The target was the BAG domain of BAG family molecular chaperone regulator 5 from Bos taurus.

Target sequence: SHKAVWDVLGNLSEIQGEVLSFDGNRTDKNYIRLEELLTKQLLALDAVDPQGEEKCKAARKQAVKLAQNILSYLDLKS

Starting nanobody, numbered sequentially rather than by an antibody scheme: EVQLVESGGGLVQPGGSLRLSCAASGFTIKYQDMGWFRQAPGQEREFVALIRFDGGGTDYEDSAKGRFTISRDNAKNTVYLQMNSLKPEDTGVYFCAAVTFGDSGADDAEYWGQGTQVTVSS

The two are predicted to dock like this:
Amino acid sequence: SHKAVWDVLGNLSEIQGEVLSFDGNRTDKNYIRLEELLTKQLLALDAVDPQGEEKCKAARKQAVKLAQNILSYLDLKS
Amino acid sequence: EVQLVESGGGLVQPGGSLRLSCAASGFTIKYQDMGWFRQAPGQEREFVALIRFDGGGTDYEDSAKGRFTISRDNAKNTVYLQMNSLKPEDTGVYFCAAVTFGDSGADDAEYWGQGTQVTVSS
Repeated sequence: SHKAVWDVLGNLSEIQGEVLSFDGNRTDKNYIRLEELLTKQLLALDAVDPQGEEKCKAARKQAVKLAQNILSYLDLKS
Repeated sequence: EVQLVESGGGLVQPGGSLRLSCAASGFTIKYQDMGWFRQAPGQEREFVALIRFDGGGTDYEDSAKGRFTISRDNAKNTVYLQMNSLKPEDTGVYFCAAVTFGDSGADDAEYWGQGTQVTVSS
């Protein structure tokens, strides 16, 4: 469970860097790819079962917030 | 600044209908699970309805099933609760909330609105 959340956090860090440098519009292939990658991360986090483990639940919640913030930023700048 | 602003509450007779709205600003609801909760005087805030961001569906507390419909309009950044066949026990303050993987637990809510009063007179 924690490994899955950590993997997503690593992916989000990389995607965040690409989003910060992104400079196109919503029809740009890179916009579409970044949105799809971020949505995939949210779906992966949704599939994690923390089994009542509070640390895992908290980490997953933080990762979801990060992914959502990156998506919102990407949406607003385009 | 994140804000959720509820509206559409009021006084209604049993059997009546109301449509609540929740306008969000400072974030997009497109990637956010959203919910409605209600609180009667002296009671804890109770789950009413949830709508998932990804098309994963909706969920309702038992007494709301068949009477209430949650919906969203991502273009207007607004969530709705259509309430039909209202009963006196539906009386309370209705809160919109942004939740993470929400279910009936209010402690999963990140942002709350100020609430809108619904009173079903009998």

Nothing was measured at the bench; all structures and effects on binding are a model's predictions.

## Step 1: Gln32Thr

Gln32, in the binder's CDR1, only grazed target Gln68. Replacing it with threonine left predicted binding about the same. Thr32 was just as marginal a contact, which probably explains the indifference. The starting sequence remained the working design.

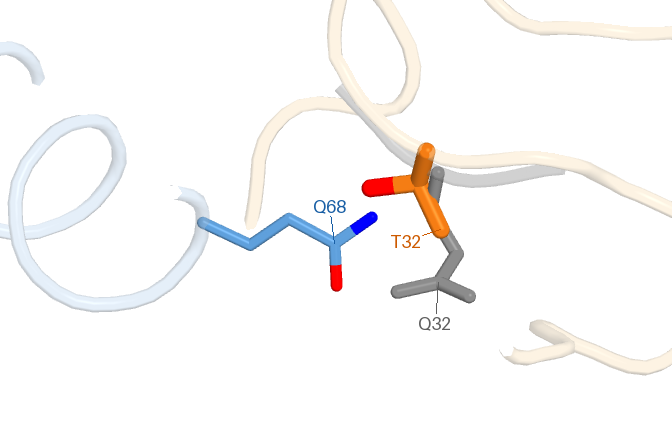
Gln32Thr beside target Gln68, with the old side chain in gray, the new one in orange and target residues in blue. Here and below, any dashes link polar atoms that lie close in one sampled model; some don't hold up in repeat predictions, and the text doesn't count them.

## Step 2: Asp107Trp

Asp107 in CDR3, which lay at the edge of contact with target Lys61, was changed to tryptophan. Predicted binding was essentially unchanged, and the mutation was not kept. The tryptophan could not be placed reliably, so no contact could be assigned to it.

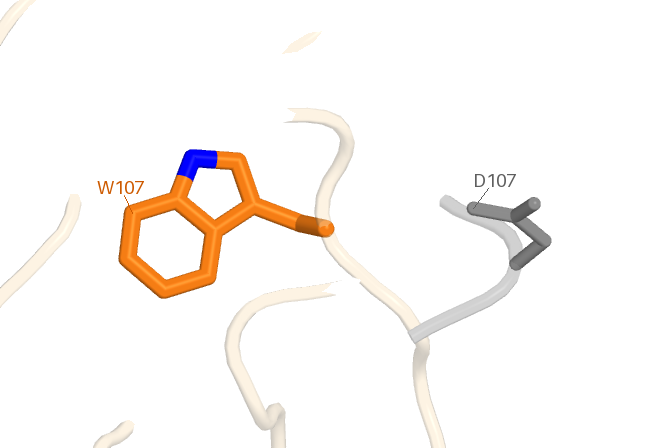
Asp107Trp, with the old binder laid onto the new pose and no target residue near enough to draw.

## Step 3: Phe101Lys

Phe101 in CDR3 rested against target Asp46, Arg60 and Val64. Substituting lysine made little difference to predicted binding. The pose shifted, with Lys101 lying along target Arg60 and both it and binder Gly102 forming backbone hydrogen bonds to that arginine. New polar contacts may have offset the lost aromatic packing. The working design stayed as it was.

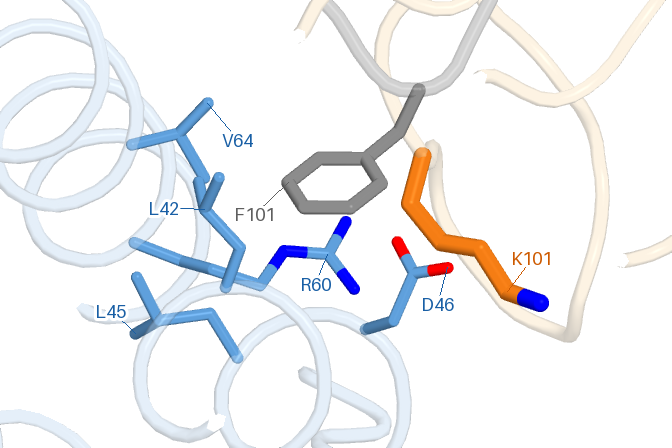
Phe101Lys among target Leu42, Leu45, Asp46, Arg60 and Val64.

## Step 4: Phe101Ile

The same phenylalanine, on target Asp46, Arg60 and Val64, was next replaced with isoleucine. Predicted binding became much stronger, and this variant became the working design. Ile101 kept the contacts with Asp46 and Val64 and exchanged Arg60 for target Leu42. A compact, β-branched side chain plausibly suited the nonpolar helical surface at Leu42 and Val64 better than a flat ring did.

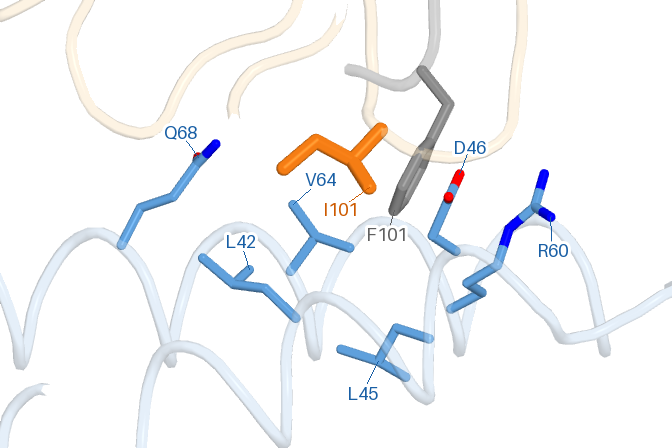
Phe101Ile with target Leu42, Leu45, Asp46, Arg60, Val64 and Gln68.

## Step 5: Glu110Trp

Glu110 in CDR3 lay against target Lys61 and formed a salt bridge with target Lys65. With tryptophan in its place, predicted binding was much weaker. Trp110 still touched both lysines but could not form a salt bridge, suggesting that this basic patch favored a negative charge over added bulk. Glutamate was retained.

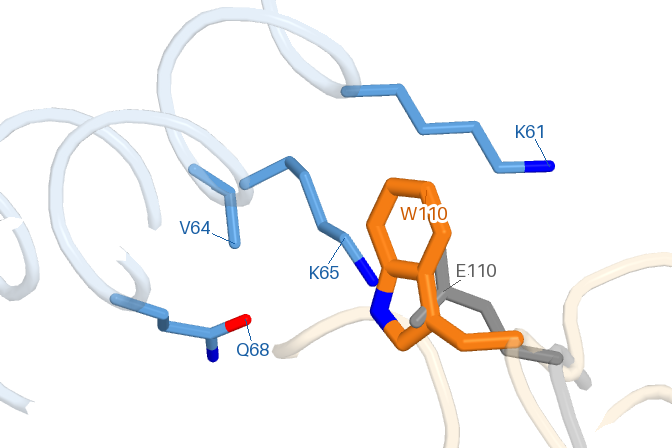
Glu110Trp near target Lys61, Val64, Lys65 and Gln68.

## Step 6: Gln32His and Glu110Asp

Gln32His was combined with Glu110Asp. In the working design, Gln32 now hydrogen-bonded to target Gln68, while Glu110 engaged target Lys61 and Lys65. The pair had no clear effect on predicted binding and was not carried forward. His32 hydrogen-bonded to Gln68 and leaned against it, and Asp110 formed salt bridges with both lysines. The shorter acid appeared tolerable, although opposing effects of the two mutations could not be excluded.

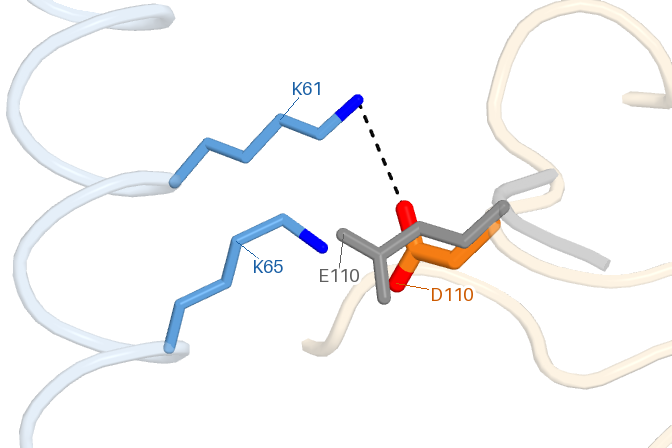
Glu110Asp with target Lys61 and Lys65.

## Step 7: Ile101Leu

Binder Ile101, in contact with target Leu42, Asp46 and Val64, was exchanged for its isomer leucine. This weakened predicted binding greatly, and isoleucine stayed. Leu101 touched the same residues, while elsewhere the hydrogen bond from binder Gln32 to target Gln68 was lost and binder Phe53 traded target Leu43 for Thr39. The position of the side-chain branch may therefore have influenced how the neighboring loops settled.

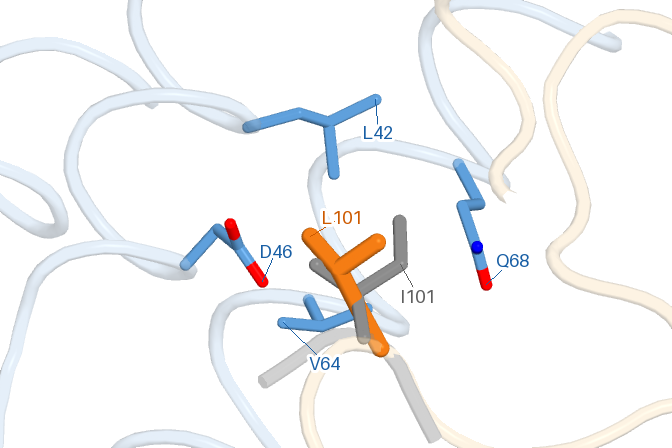
Ile101Leu against target Leu42, Asp46, Val64 and Gln68.

## Step 8: Ile101Trp

Tryptophan was tried in place of Ile101, on the patch formed by target Leu42, Asp46 and Val64. The variant was predicted to bind much more weakly and was set aside. The position of Trp101 was uncertain, so the natural explanation, that the indole was too large for the site, remained an inference.

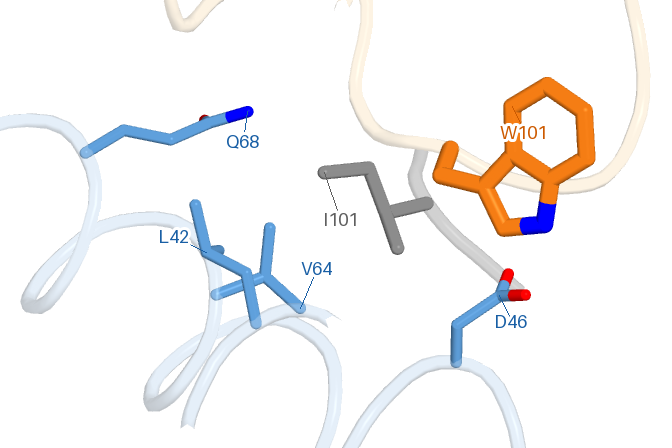
Ile101Trp with target Leu42, Asp46, Val64 and Gln68.

## Step 9: Tyr31Met

The binder's Tyr31, in CDR1, hydrogen-bonded to target Glu35, rested on Glu35 and Leu71, and made a backbone hydrogen bond to target Gln68. Changing it to methionine gave weaker predicted binding, so tyrosine was kept. Met31 lost the hydrogen bond to Glu35, preserved the other contacts and also reached target Leu38, Thr39 and Leu42. Wider contact did not help, perhaps because a flexible nonpolar chain covered the charged Glu35 without offering it a polar partner.

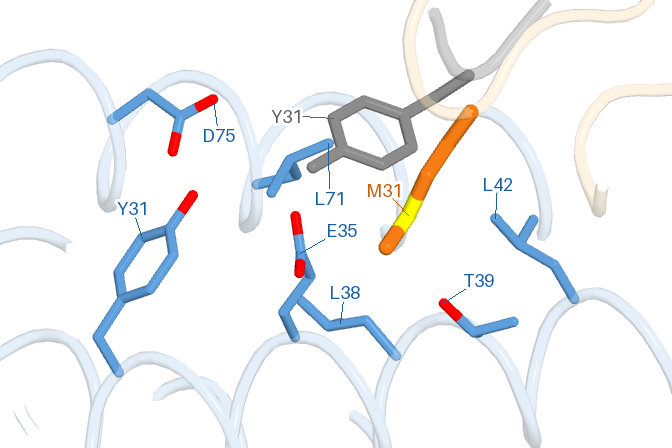
Binder Tyr31Met among the target's Tyr31, Glu35, Leu38, Thr39, Leu42, Leu71 and Asp75.

## Step 10: Tyr31Asn and Arg52Lys

Tyr31Asn was paired with Arg52Lys in CDR2. The tyrosine had contacted target Glu35, Gln68 and Leu71, and the arginine had formed a salt bridge with target Asp46. Predicted binding was stronger, and both mutations entered the working design. Asn31 kept the backbone hydrogen bond to Gln68 and the contact with Leu71 but no longer reached Glu35. Lys52 preserved the salt bridge, and the adjacent Phe53 now also touched Asp46. Smaller side chains may have allowed closer seating, but this step could not divide the credit between them.

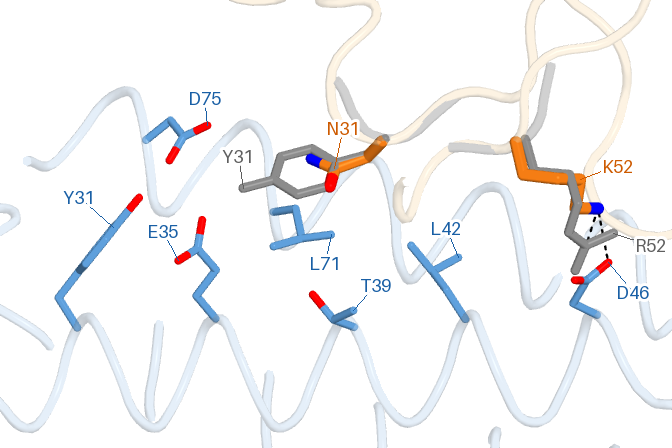
Binder Tyr31Asn and Arg52Lys with the target's Tyr31, Glu35, Thr39, Leu42, Asp46, Leu71 and Asp75.

## Step 11: Asn31Tyr and Asp107Phe

Binder Asn31, which contacted target Gln68 and Leu71, was returned to tyrosine, and Asp107, which had no lasting target contact, became phenylalanine. Together they weakened predicted binding, and neither was kept. The tyrosine regained its hydrogen bond to target Glu35, while Phe107 found no stable partner. In CDR3, Ile101 lost target Leu42, and salt bridges to target Lys57 and Arg60 gave way to others with Lys61. This rearrangement may have been the cost, and either mutation could have caused it.

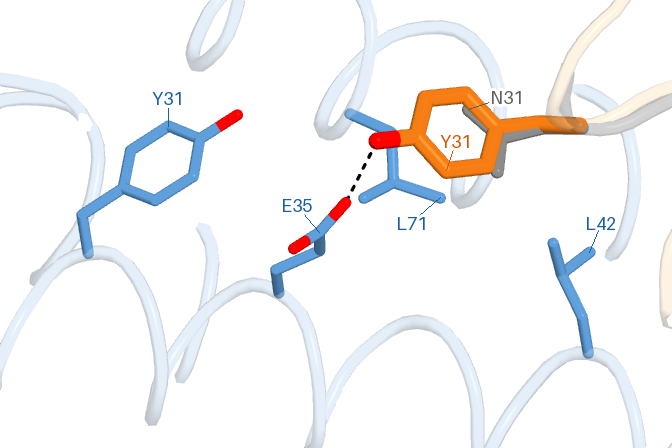
Binder Asn31Tyr beside the target's Tyr31, Glu35, Leu42 and Leu71.

## Step 12: Ile101Phe

With Asn31 and Lys52 in place, binder Ile101, on target Leu42, Asp46 and Val64, was changed back to phenylalanine. Much weaker predicted binding followed, and isoleucine was retained. The ring touched the same residues, but binder Gly102 lost its backbone hydrogen bond to Asp46 and binder Asp103 its salt bridge with target Arg60. The larger side chain probably displaced the adjoining stretch of CDR3.

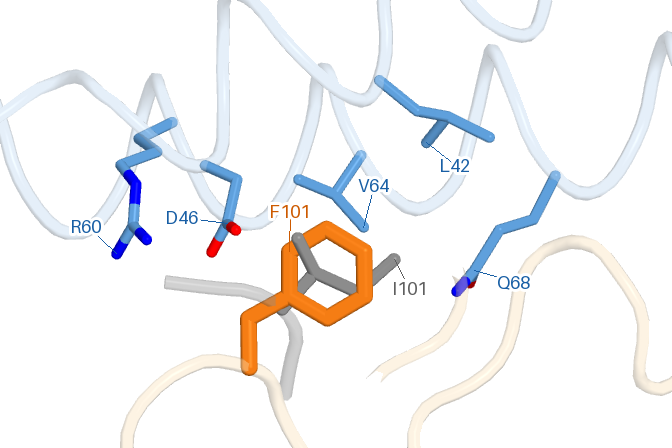
Ile101Phe with target Leu42, Asp46, Arg60, Val64 and Gln68.

## Step 13: Lys52Arg

Binder Lys52, salt-bridged to target Asp46, was reverted to arginine on its own. Predicted binding was weaker, so lysine stayed. This isolated a benefit of lysine in the Asn31 background, though it left the contribution of Asn31 unresolved. Arg52 made the same salt bridge, and the contacts did not explain the preference.

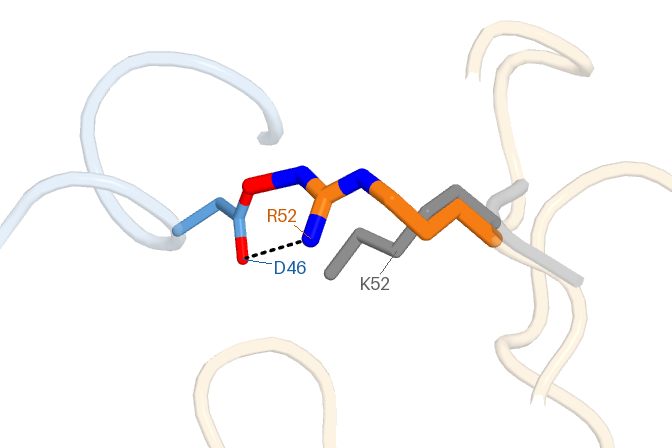
Lys52Arg facing target Asp46.

## Step 14: Gly105Tyr and Asp107Phe

Gly105 and Asp107, CDR3 residues without persistent target contacts, were replaced with tyrosine and phenylalanine, respectively. The double mutant showed weaker predicted binding and was dropped. Neither ring engaged the target consistently, and binder Gln32, Ile101 and Asp108 lost their respective interactions with target Gln68, Leu42 and Lys57. An altered loop shape was a plausible cause. Step 11 shared Asp107Phe and the losses at Leu42 and Lys57, but that mutation was not isolated, and tryptophan there had been neutral in the starting design.

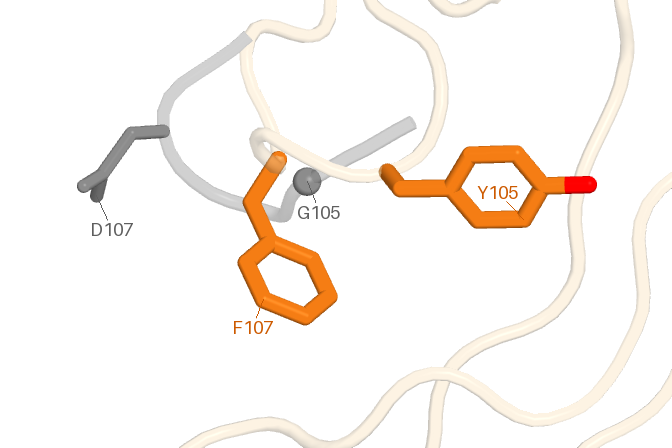
Gly105Tyr and Asp107Phe, with no target residue close enough to be shown.

## Step 15: Gln32His

Binder Gln32, hydrogen-bonded to target Gln68, was changed to histidine, this time alone. Predicted binding grew stronger, and His32 joined the working design. Its ring lay against Gln68 without the hydrogen bond, while target Lys65 gained packing from binder Glu110 and a hydrogen bond from binder Tyr111. The benefit may have reflected a subtle change in overall fit rather than any single contact.

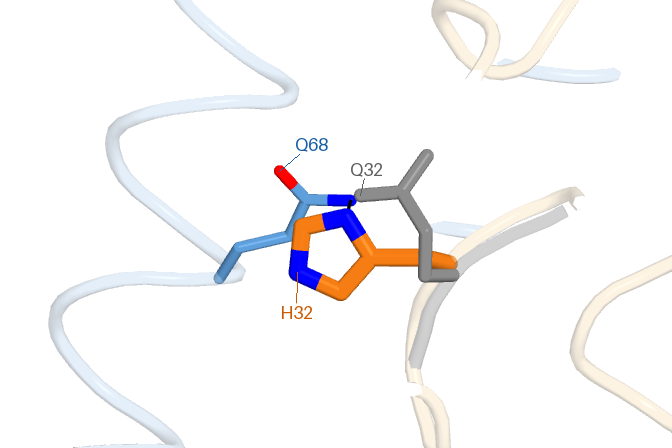
Gln32His next to target Gln68.

## Step 16: Gly55Glu

Gly55 in CDR2, which made no sustained contact with the target, was mutated to glutamate. Predicted binding held roughly steady, probably because Glu55 also stayed clear of the interface. The mutation was not adopted.

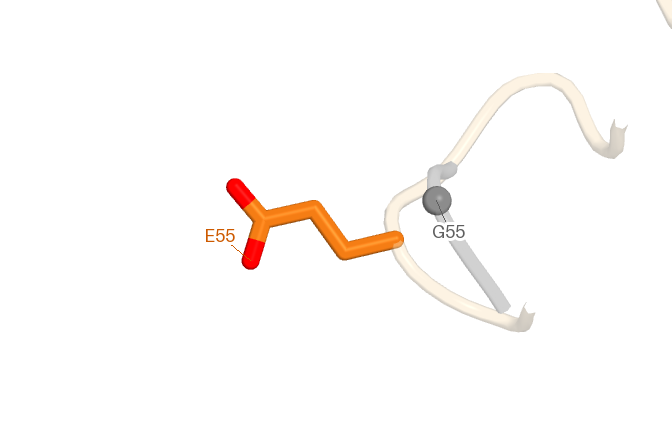
Gly55Glu, with no target residue within drawing range.

## Step 17: His32Thr

Binder His32, resting on target Gln68, was replaced with threonine. There was no appreciable change in predicted binding, and histidine was kept. Thr32 scarcely reached Gln68, and the contacts with target Lys65 gained in step 15 disappeared, suggesting that they were dispensable. Threonine had thus matched glutamine in one background and histidine in another, and the contacts gave no simple rule for this position.

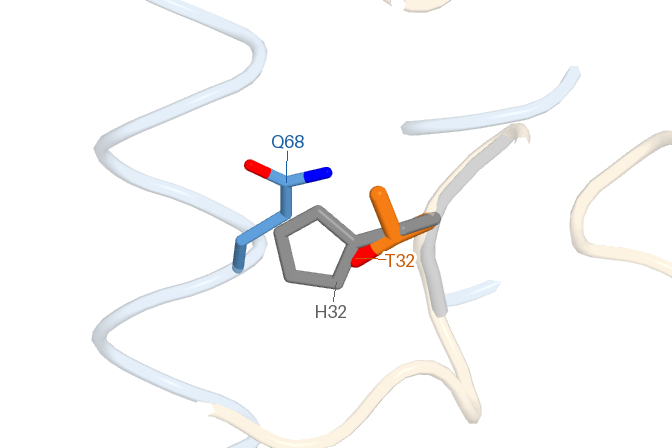
His32Thr alongside target Gln68.

## Step 18: Ile101Phe

Phenylalanine again replaced binder Ile101 on target Leu42, Asp46 and Val64, now in the His32 background. Predicted binding was far weaker, and the working design was left unchanged. Phe101 reached the same residues, but binder Phe53 lost contact with Asp46 and binder Lys30 lost its salt bridge with target Glu35. As in step 12, the ring seemed to be accommodated at the expense of contacts elsewhere.

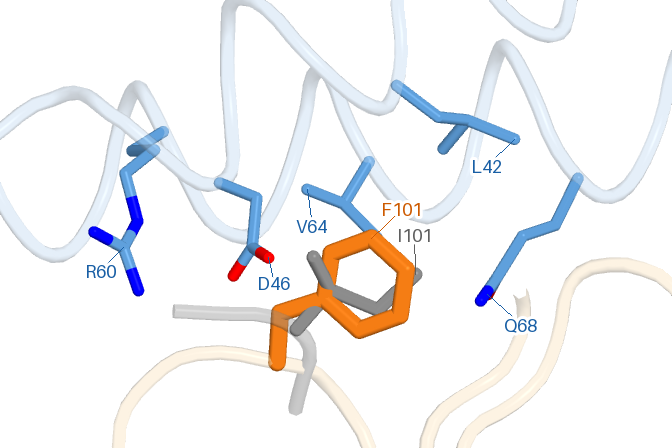
Ile101Phe among target Leu42, Asp46, Arg60, Val64 and Gln68.

## Final design and target preferences

The best design was that of step 15, carrying Tyr31Asn, Gln32His, Arg52Lys and Phe101Ile. Its predicted binding was much stronger than that of the start, and its interface was modelled with confidence.

Final sequence: EVQLVESGGGLVQPGGSLRLSCAASGFTIKNHDMGWFRQAPGQEREFVALIKFDGGGTDYEDSAKGRFTISRDNAKNTVYLQMNSLKPEDTGVYFCAAVTIGDSGADDAEYWGQGTQVTVSS

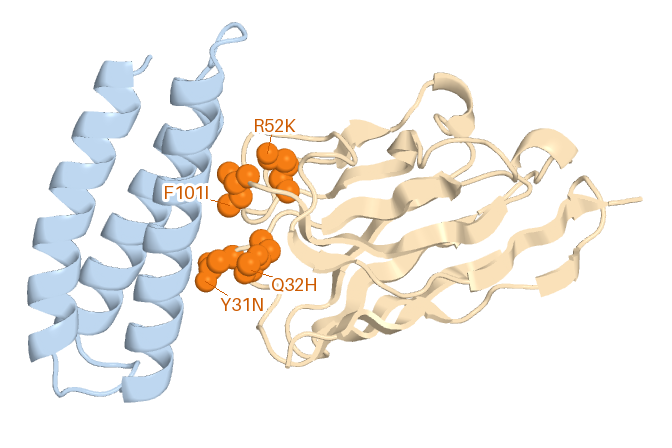
The whole final complex, with the target in pale blue, the binder in pale orange and side chains that differ from the start as orange spheres.

The predictions favored a binder that fitted the nonpolar patch on the target's helices and paired with the surrounding charges. The clearest preference was for isoleucine at binder position 101, against target Leu42, Asp46 and Val64, with binder Phe53 nearby on Leu42 and Leu43. Lysine was favored over arginine at position 52, opposite Asp46, and an acid at position 110 suited target Lys61 and Lys65. Binder Lys30, Asp103 and Asp108 supplied further salt bridges but were never varied. In CDR1, near target Gln68 and Leu71, the best design had a small polar asparagine at 31, whose own effect was not isolated, and histidine at 32, where threonine did about as well.

The predictions argued against leucine, lysine or the aromatics tried at binder position 101, tryptophan at 110, methionine at 31, and paired aromatics at 105 and 107. Adding large side chains outside the interface brought no predicted gain, and within it, matching shape and charge appeared to matter more than touching additional target residues.